Q: How does a small protein hold on to a helical surface that has greasy patches in one area and clustered acids in another? The target is a kinesin light chain from Rotaria, possibly a single domain of it.

Target sequence: MALVIFQKHRPLDHPDLGIAHNSIGSVYGSLGEHDLAMEHFNLSLKIYKKSLPPEHPHVAMTLENMGLAHEDNDDLEQALVFYKKAASIFRHCLPLTHPRVIEIESDVQRILSSLK

Starting minibinder: RRRRRRRRRFSAEVRELLKIILDLLMEQAEFLDDDDDAEEFRAILRDLADRLDAVDVDDDPSELDRRKMRVRKRDFRYLAYGDEDDEEAEEEAR

Modelled complex:
Amino acid sequence: MALVIFQKHRPLDHPDLGIAHNSIGSVYGSLGEHDLAMEHFNLSLKIYKKSLPPEHPHVAMTLENMGLAHEDNDDLEQALVFYKKAASIFRHCLPLTHPRVIEIESDVQRILSSLK
Amino acid sequence: RRRRRRRRRFSAEVRELLKIILDLLMEQAEFLDDDDDAEEFRAILRDLADRLDAVDVDDDPSELDRRKMRVRKRDFRYLAYGDEDDEEAEEEAR
């Protein structure tokens, strides 16, 4: 019974589409569609929550993209929130000298300086 | 002047990378077996590709644009290859 259902269900929240929604969100963000970008990023996070540990690098990648989208939208306080969340995960998964850690820490400091 | 809510300019490299990402997603959408949901997903992808074709190509990317480009390249690598070694990812970043 259940085996037939799994092969035929590929909805927008399908587990294999987490990375796809992150990518679609990035495209919408680049096009200036902030609300649609956030919708797809949140779908990506919802899918990851079902299939990945909460401190997985893919979760951090989507949080980083959300920070970038908020920065593009001039929402600097929200950008900081998301950059800090992404940074916390990257520091958990990666050495402090890793380019991704250095880069996200730089994002955090840039926003902090702008808010002063 | 500080508001950037208007149509964005793209470097040619960013536009092409985003179009490649959409093409790969379209290939993945062929594994969706439901006509209605799969067609909605493909319609989103086609609309995004058409909109990318219509943007103005920018010859002067900002620092934030370069930051976004690096993130887009990383996202593409995960989409196309799944998990890969840090060394192979760094070699491709050259």

A: It has to cover nonpolar side chains while giving charged and polar groups suitable partners. At the start, the binder's first two helices lie against target A20, I24, V27, Y28 and L31, and its third faces target E64, D72, E103 and D107. All structures and binding effects here are inferred by computation, not observed.

Q: What happens when the binder takes L52I, R72N and L79H?

A: Predicted affinity is lower than the start's. N72 hardly reaches target S26 and S30, where arginine made hydrogen bonds, and I52 loses target L31. H79 adds target A20, but the lost reach elsewhere may matter more.

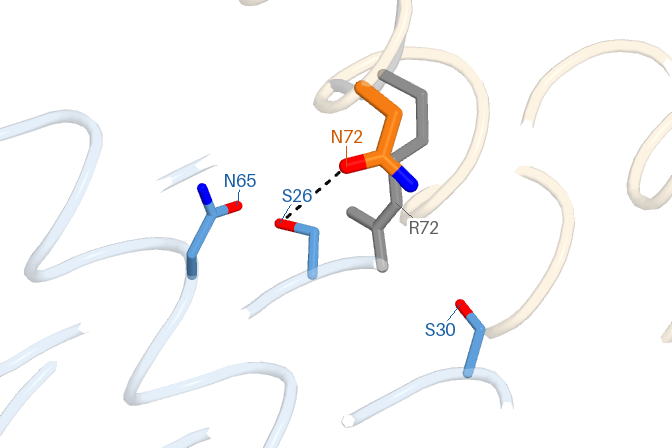
R72N beside target S26, S30 and N65, with the old side chain gray, the new one orange and target residues blue. In every panel, a dashed line is a polar contact in that particular model; the description keeps to bonds found in a majority of the models.

Q: And D33E with A54E?

A: Predicted affinity is about the same, so the start remains the running best. E33 trades contact with target K8 for a hydrogen bond to target H9, apparently an even exchange. Position 54 stays clear of the target.

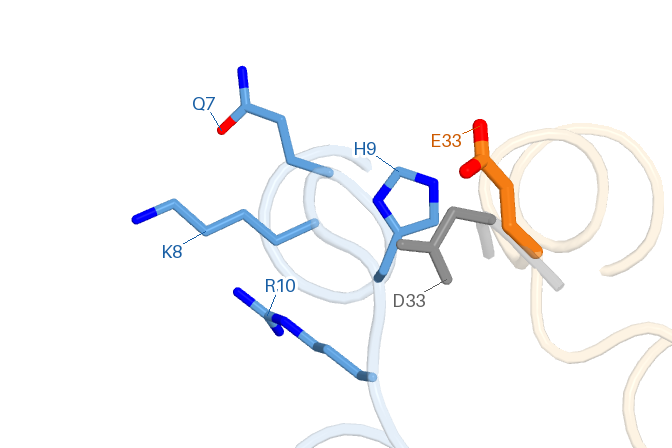
D33E near target Q7, K8, H9 and R10.

Q: How about F41M, R51Y and R67E?

A: This is a far poorer predicted binder, with no reliable placement on the target. R67 paired with target E64, E103 and D107, which would probably repel a glutamate. The design also gives up R51's salt bridge and F41's ring, so blame is hard to assign.

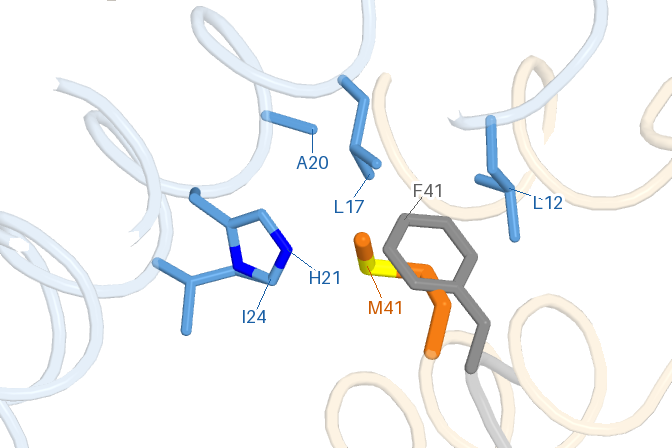
F41M near target L17, A20 and I24.

Q: What do F41L and D86L do?

A: They leave predicted affinity essentially level and are not kept. L41 only grazes target I24, whereas phenylalanine covered it and A20. In a shifted pose, L86 finds target P57, F90 and L94, so a gain may offset a loss.

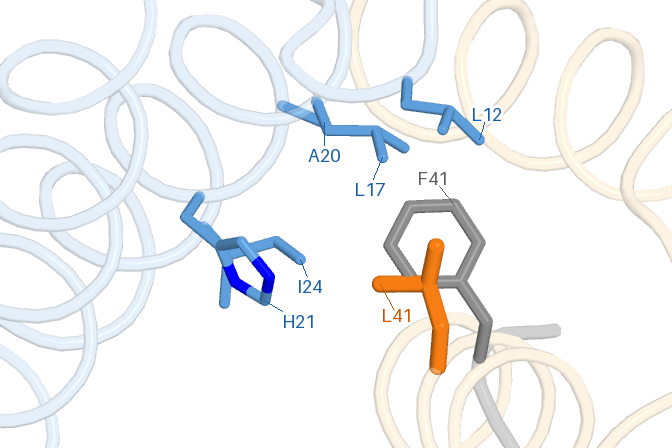
F41L near target A20, H21 and I24.

Q: What about R8E, L52Y and Y78F?

A: Predicted affinity is much lower, and the complex has no dependable arrangement. Tyrosine may be too bulky where L52 met target V27 and L31, but the charge reversal and the missing hydroxyl cannot be excluded.

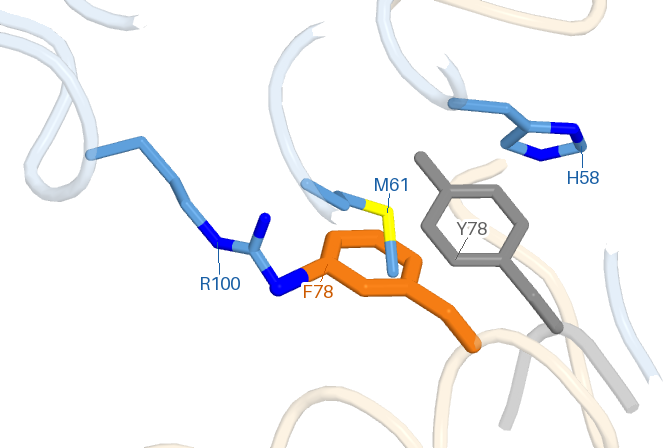
Y78F near target H58, M61 and R100.

Q: How does a design with E40A, D75N and F76L compare?

A: It is a better predicted binder and becomes the running best, carrying all three forward. D75 hydrogen-bonded to target N22 and N65; N75 bonds to target N22 and S23 and touches M61. A neutral amide can both donate and accept hydrogen bonds, and costs less to bury than a charge. That may explain the gain, though positions 40 and 76, neither in steady contact, could help indirectly.

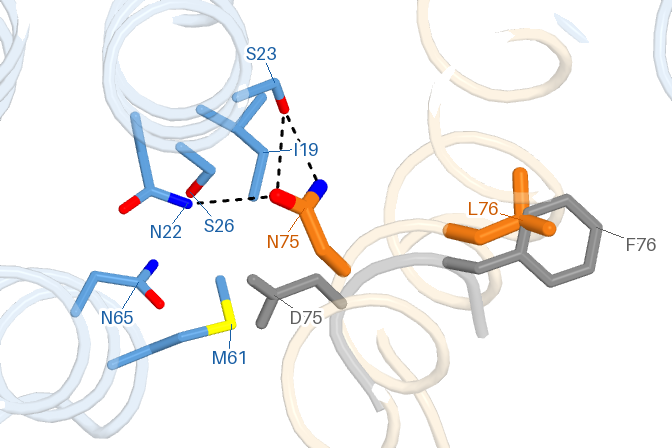
D75N and F76L, with target N22, S23, M61 and N65.

Q: What follows from L32I, L48F and L79F?

A: Predicted affinity drops far below the running best's, with no trustworthy pose. The leucines rested on target L12, on V27 and Y28, and on I19, respectively. Every replacement is nonpolar, so shape or bulk is the likely trouble.

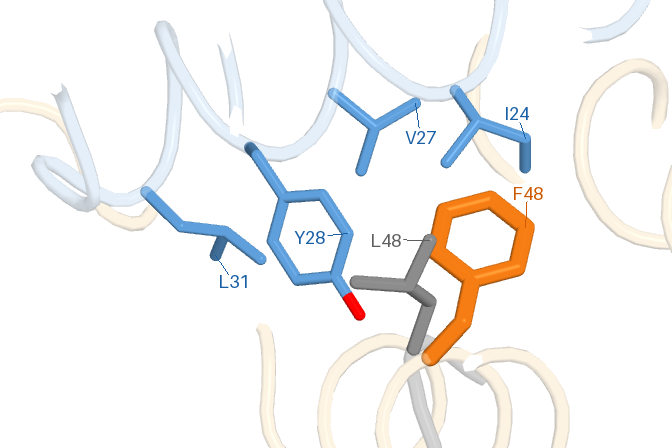
L48F near target I24, V27, Y28 and L31.

Q: And Q28R, F31Q and F41L?

A: They make a poorer predicted binder. R28 forms a salt bridge with target D16 but sits near the like charge of target R10. Q31 loses target F6, and L41 only brushes a patch that phenylalanine covered from target L17 to I24. Removing both rings plausibly costs packing.

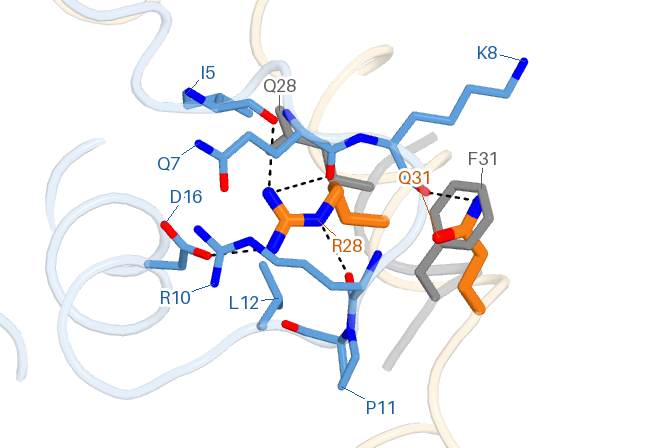
Q28R and F31Q near target K8, R10, L12 and D16.

Q: What of L24R, E27D and K68E?

A: Predicted affinity is lower. K68 had a salt bridge with target D72, while E68 faces the negative charges of target E71 and D72, and the pose moves. Repulsion is the likeliest cause, as the other two positions make no steady contact.

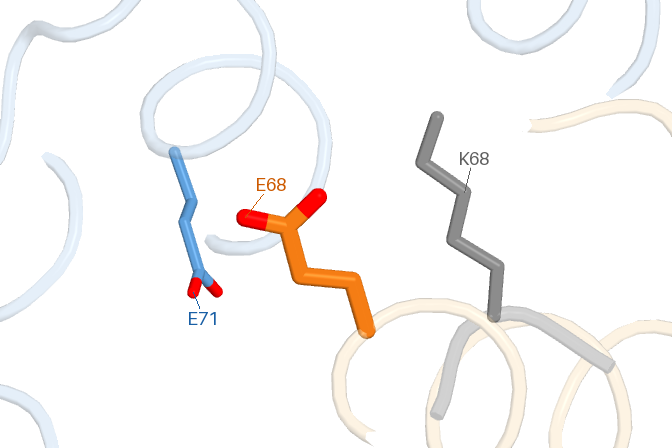
K68E near target E71, with the old binder overlaid on the new pose.

Q: How do R7Y, R67L and R74N fare?

A: The result is a poorer predicted binder. Y7 gains target G32, but replacing R67 and R74 removes their salt bridges to the target's acids. N74 also ends a like-charge encounter with target R100, which seems too little compensation.

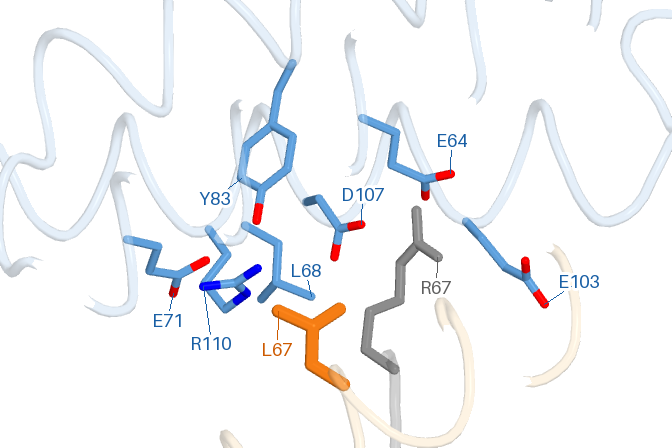
R67L near target E64, L68, E103 and D107.

Q: Suppose the changes are R51M and Y78Q?

A: Predicted affinity comes out lower. M51 keeps contact with target L31 and E33 but cannot form the salt bridge. Q78 adds a hydrogen bond to target H58, yet the pose shifts and binder R67 loses its pairing with target E64. Either change could be responsible.

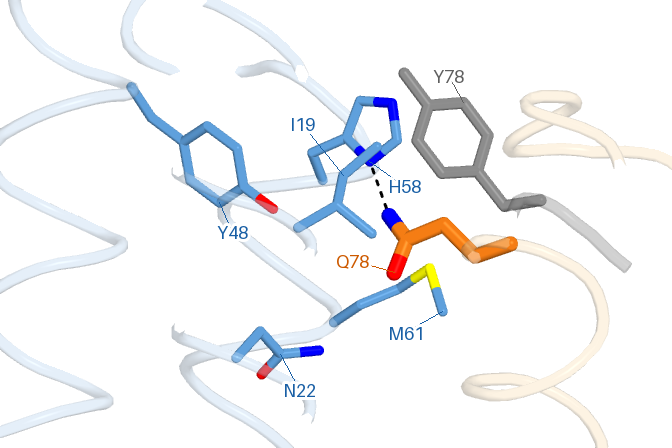
Y78Q near target I19, H58 and M61.

Q: What about R7N with R67H?

A: This design is a poorer predicted binder. H67 hydrogen-bonds to target D107, but histidine is shorter and mostly neutral, and arginine's salt bridges vanish. Position 7 has no steady contact either way, which points toward R67H.

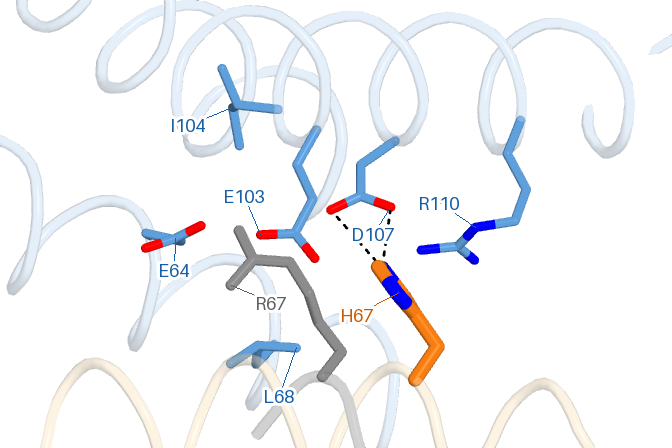
R67H near target E64, E103 and D107.

Q: And F10I with Q28M?

A: Predicted affinity is higher, and both changes join the running best. Q28 had no steady partner, whereas M28 rests on target L17, plausibly extending the nonpolar interface. I10 largely gives up phenylalanine's contacts with target S30 and L31, while binder V55 now meets target L31. Neither change is tested alone.

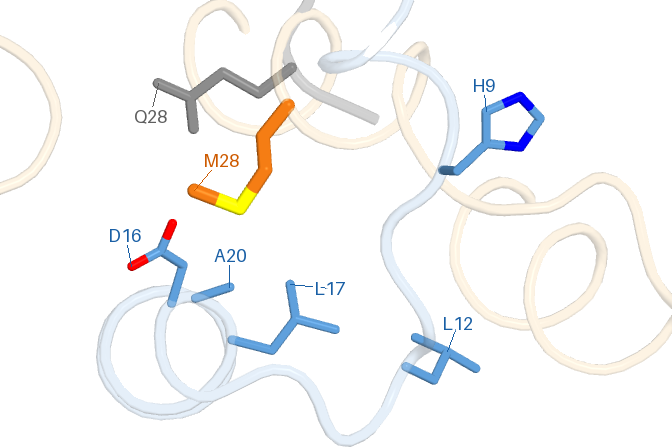
Q28M near target L12, L17 and A20.

Q: What comes of D37L, I44T and L79A?

A: The design has lower predicted affinity. L37 loses target L12, T44 loses target I24, and A79 loses target I19. New contacts with target L3 appear as the binder shifts, but thinner coverage of the greasy face probably outweighs them.

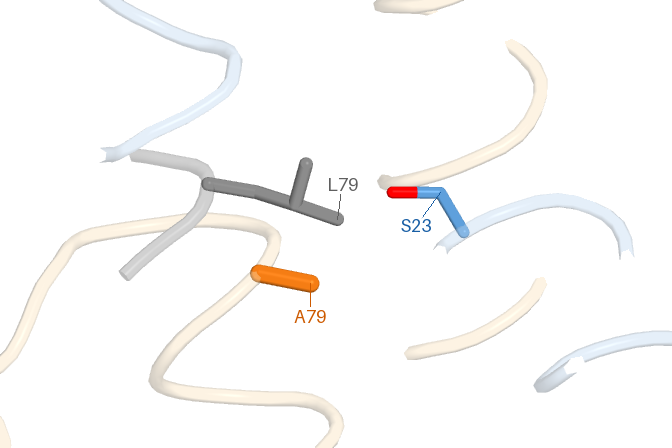
L79A near target S23, with the old binder overlaid on the new pose.

Q: How does Y78Q do alongside R1S?

A: It gives a poorer predicted binder. Q78 again hydrogen-bonds to target H58, while binder N75 loses its bond to target S23. Since position 1 has no steady contact, this suggests that the ring at 78 offers something a flexible amide does not.

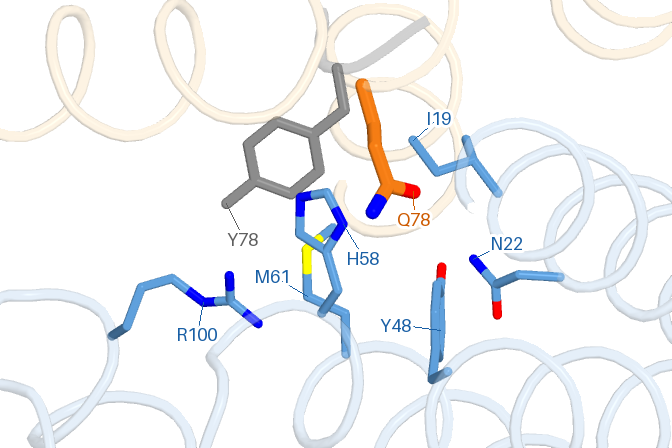
Y78Q near target I19, N22, H58 and M61.

Q: What about D33G, R51Q and V71Q?

A: Predicted affinity is lower with these. Q71 hydrogen-bonds to target E64 and N65, but binder R74 loses its salt bridge to target E64, perhaps through competition. Q51 also forfeits the bridge to target E33. Position 33 makes little contact in either form.

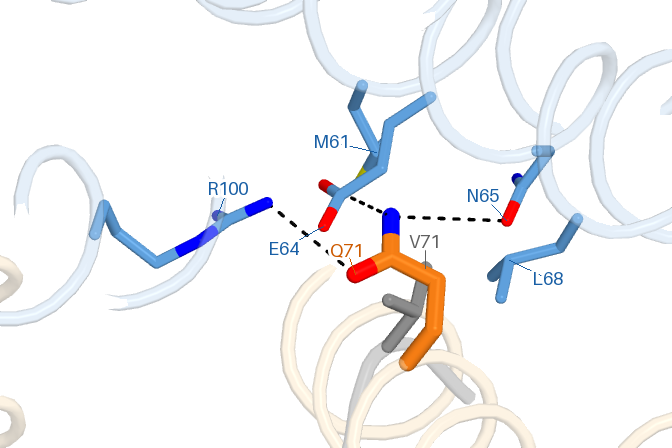
V71Q near target M61, E64, N65 and L68.

Q: And D37I, F41W and L45D?

A: That makes a much poorer predicted binder. W41 reaches target L12 and L17 but leaves I24, and D45 abandons target I24 too. I37 loses target L12. Uncovering target I24 and placing a charge in the binder's nonpolar face are likely costs.

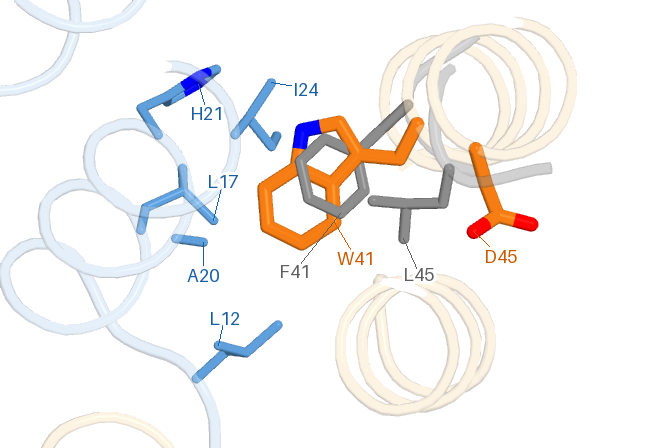
F41W and L45D near target L17, A20 and I24.

Q: Which design is best overall?

A: The one carrying F10I, Q28M, E40A, D75N and F76L. It is a far better predicted binder than the start, and its modelled interface is confident.

Final sequence: RRRRRRRRRISAEVRELLKIILDLLMEMAEFLDDDDDAEAFRAILRDLADRLDAVDVDDDPSELDRRKMRVRKRNLRYLAYGDEDDEEAEEEAR

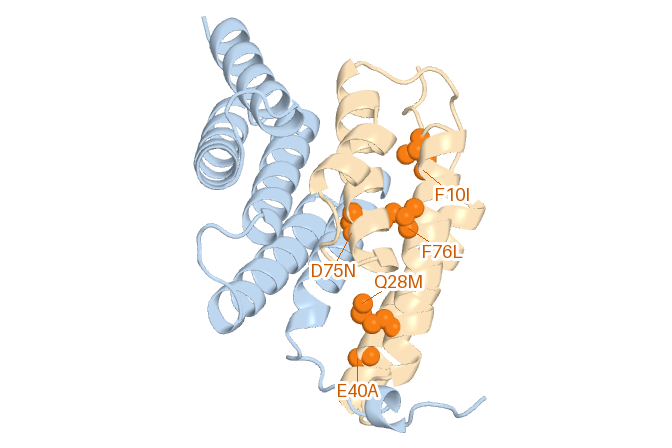
The final complex, with the target pale blue, the binder pale orange and side chains that differ from the start as orange spheres.

Q: What does this target want from a binder?

A: The predictions favor a well-fitted nonpolar face next to a positively charged helix, though grouped changes leave individual contributions uncertain. Binder M28, L32, F41, I44, L45, L48 and L52 cover the target's greasy stretch from L12 to L31. Long basic side chains suit the acids: binder R67 and R74 at the target cluster of E64, E103 and D107, binder K68 at target D72, and binder R51 at target E33. Between these areas, the favored design has a neutral amide at 75, arginine at 72 to reach target S26 and S30, tyrosine at 78 and leucine at 79.

The predictions disfavor acids facing the target's acids, shortened or neutralized arginines, and polar or oversized replacements for the packing leucines. They give little reason to trade a salt bridge or a well-seated ring for an extra hydrogen bond.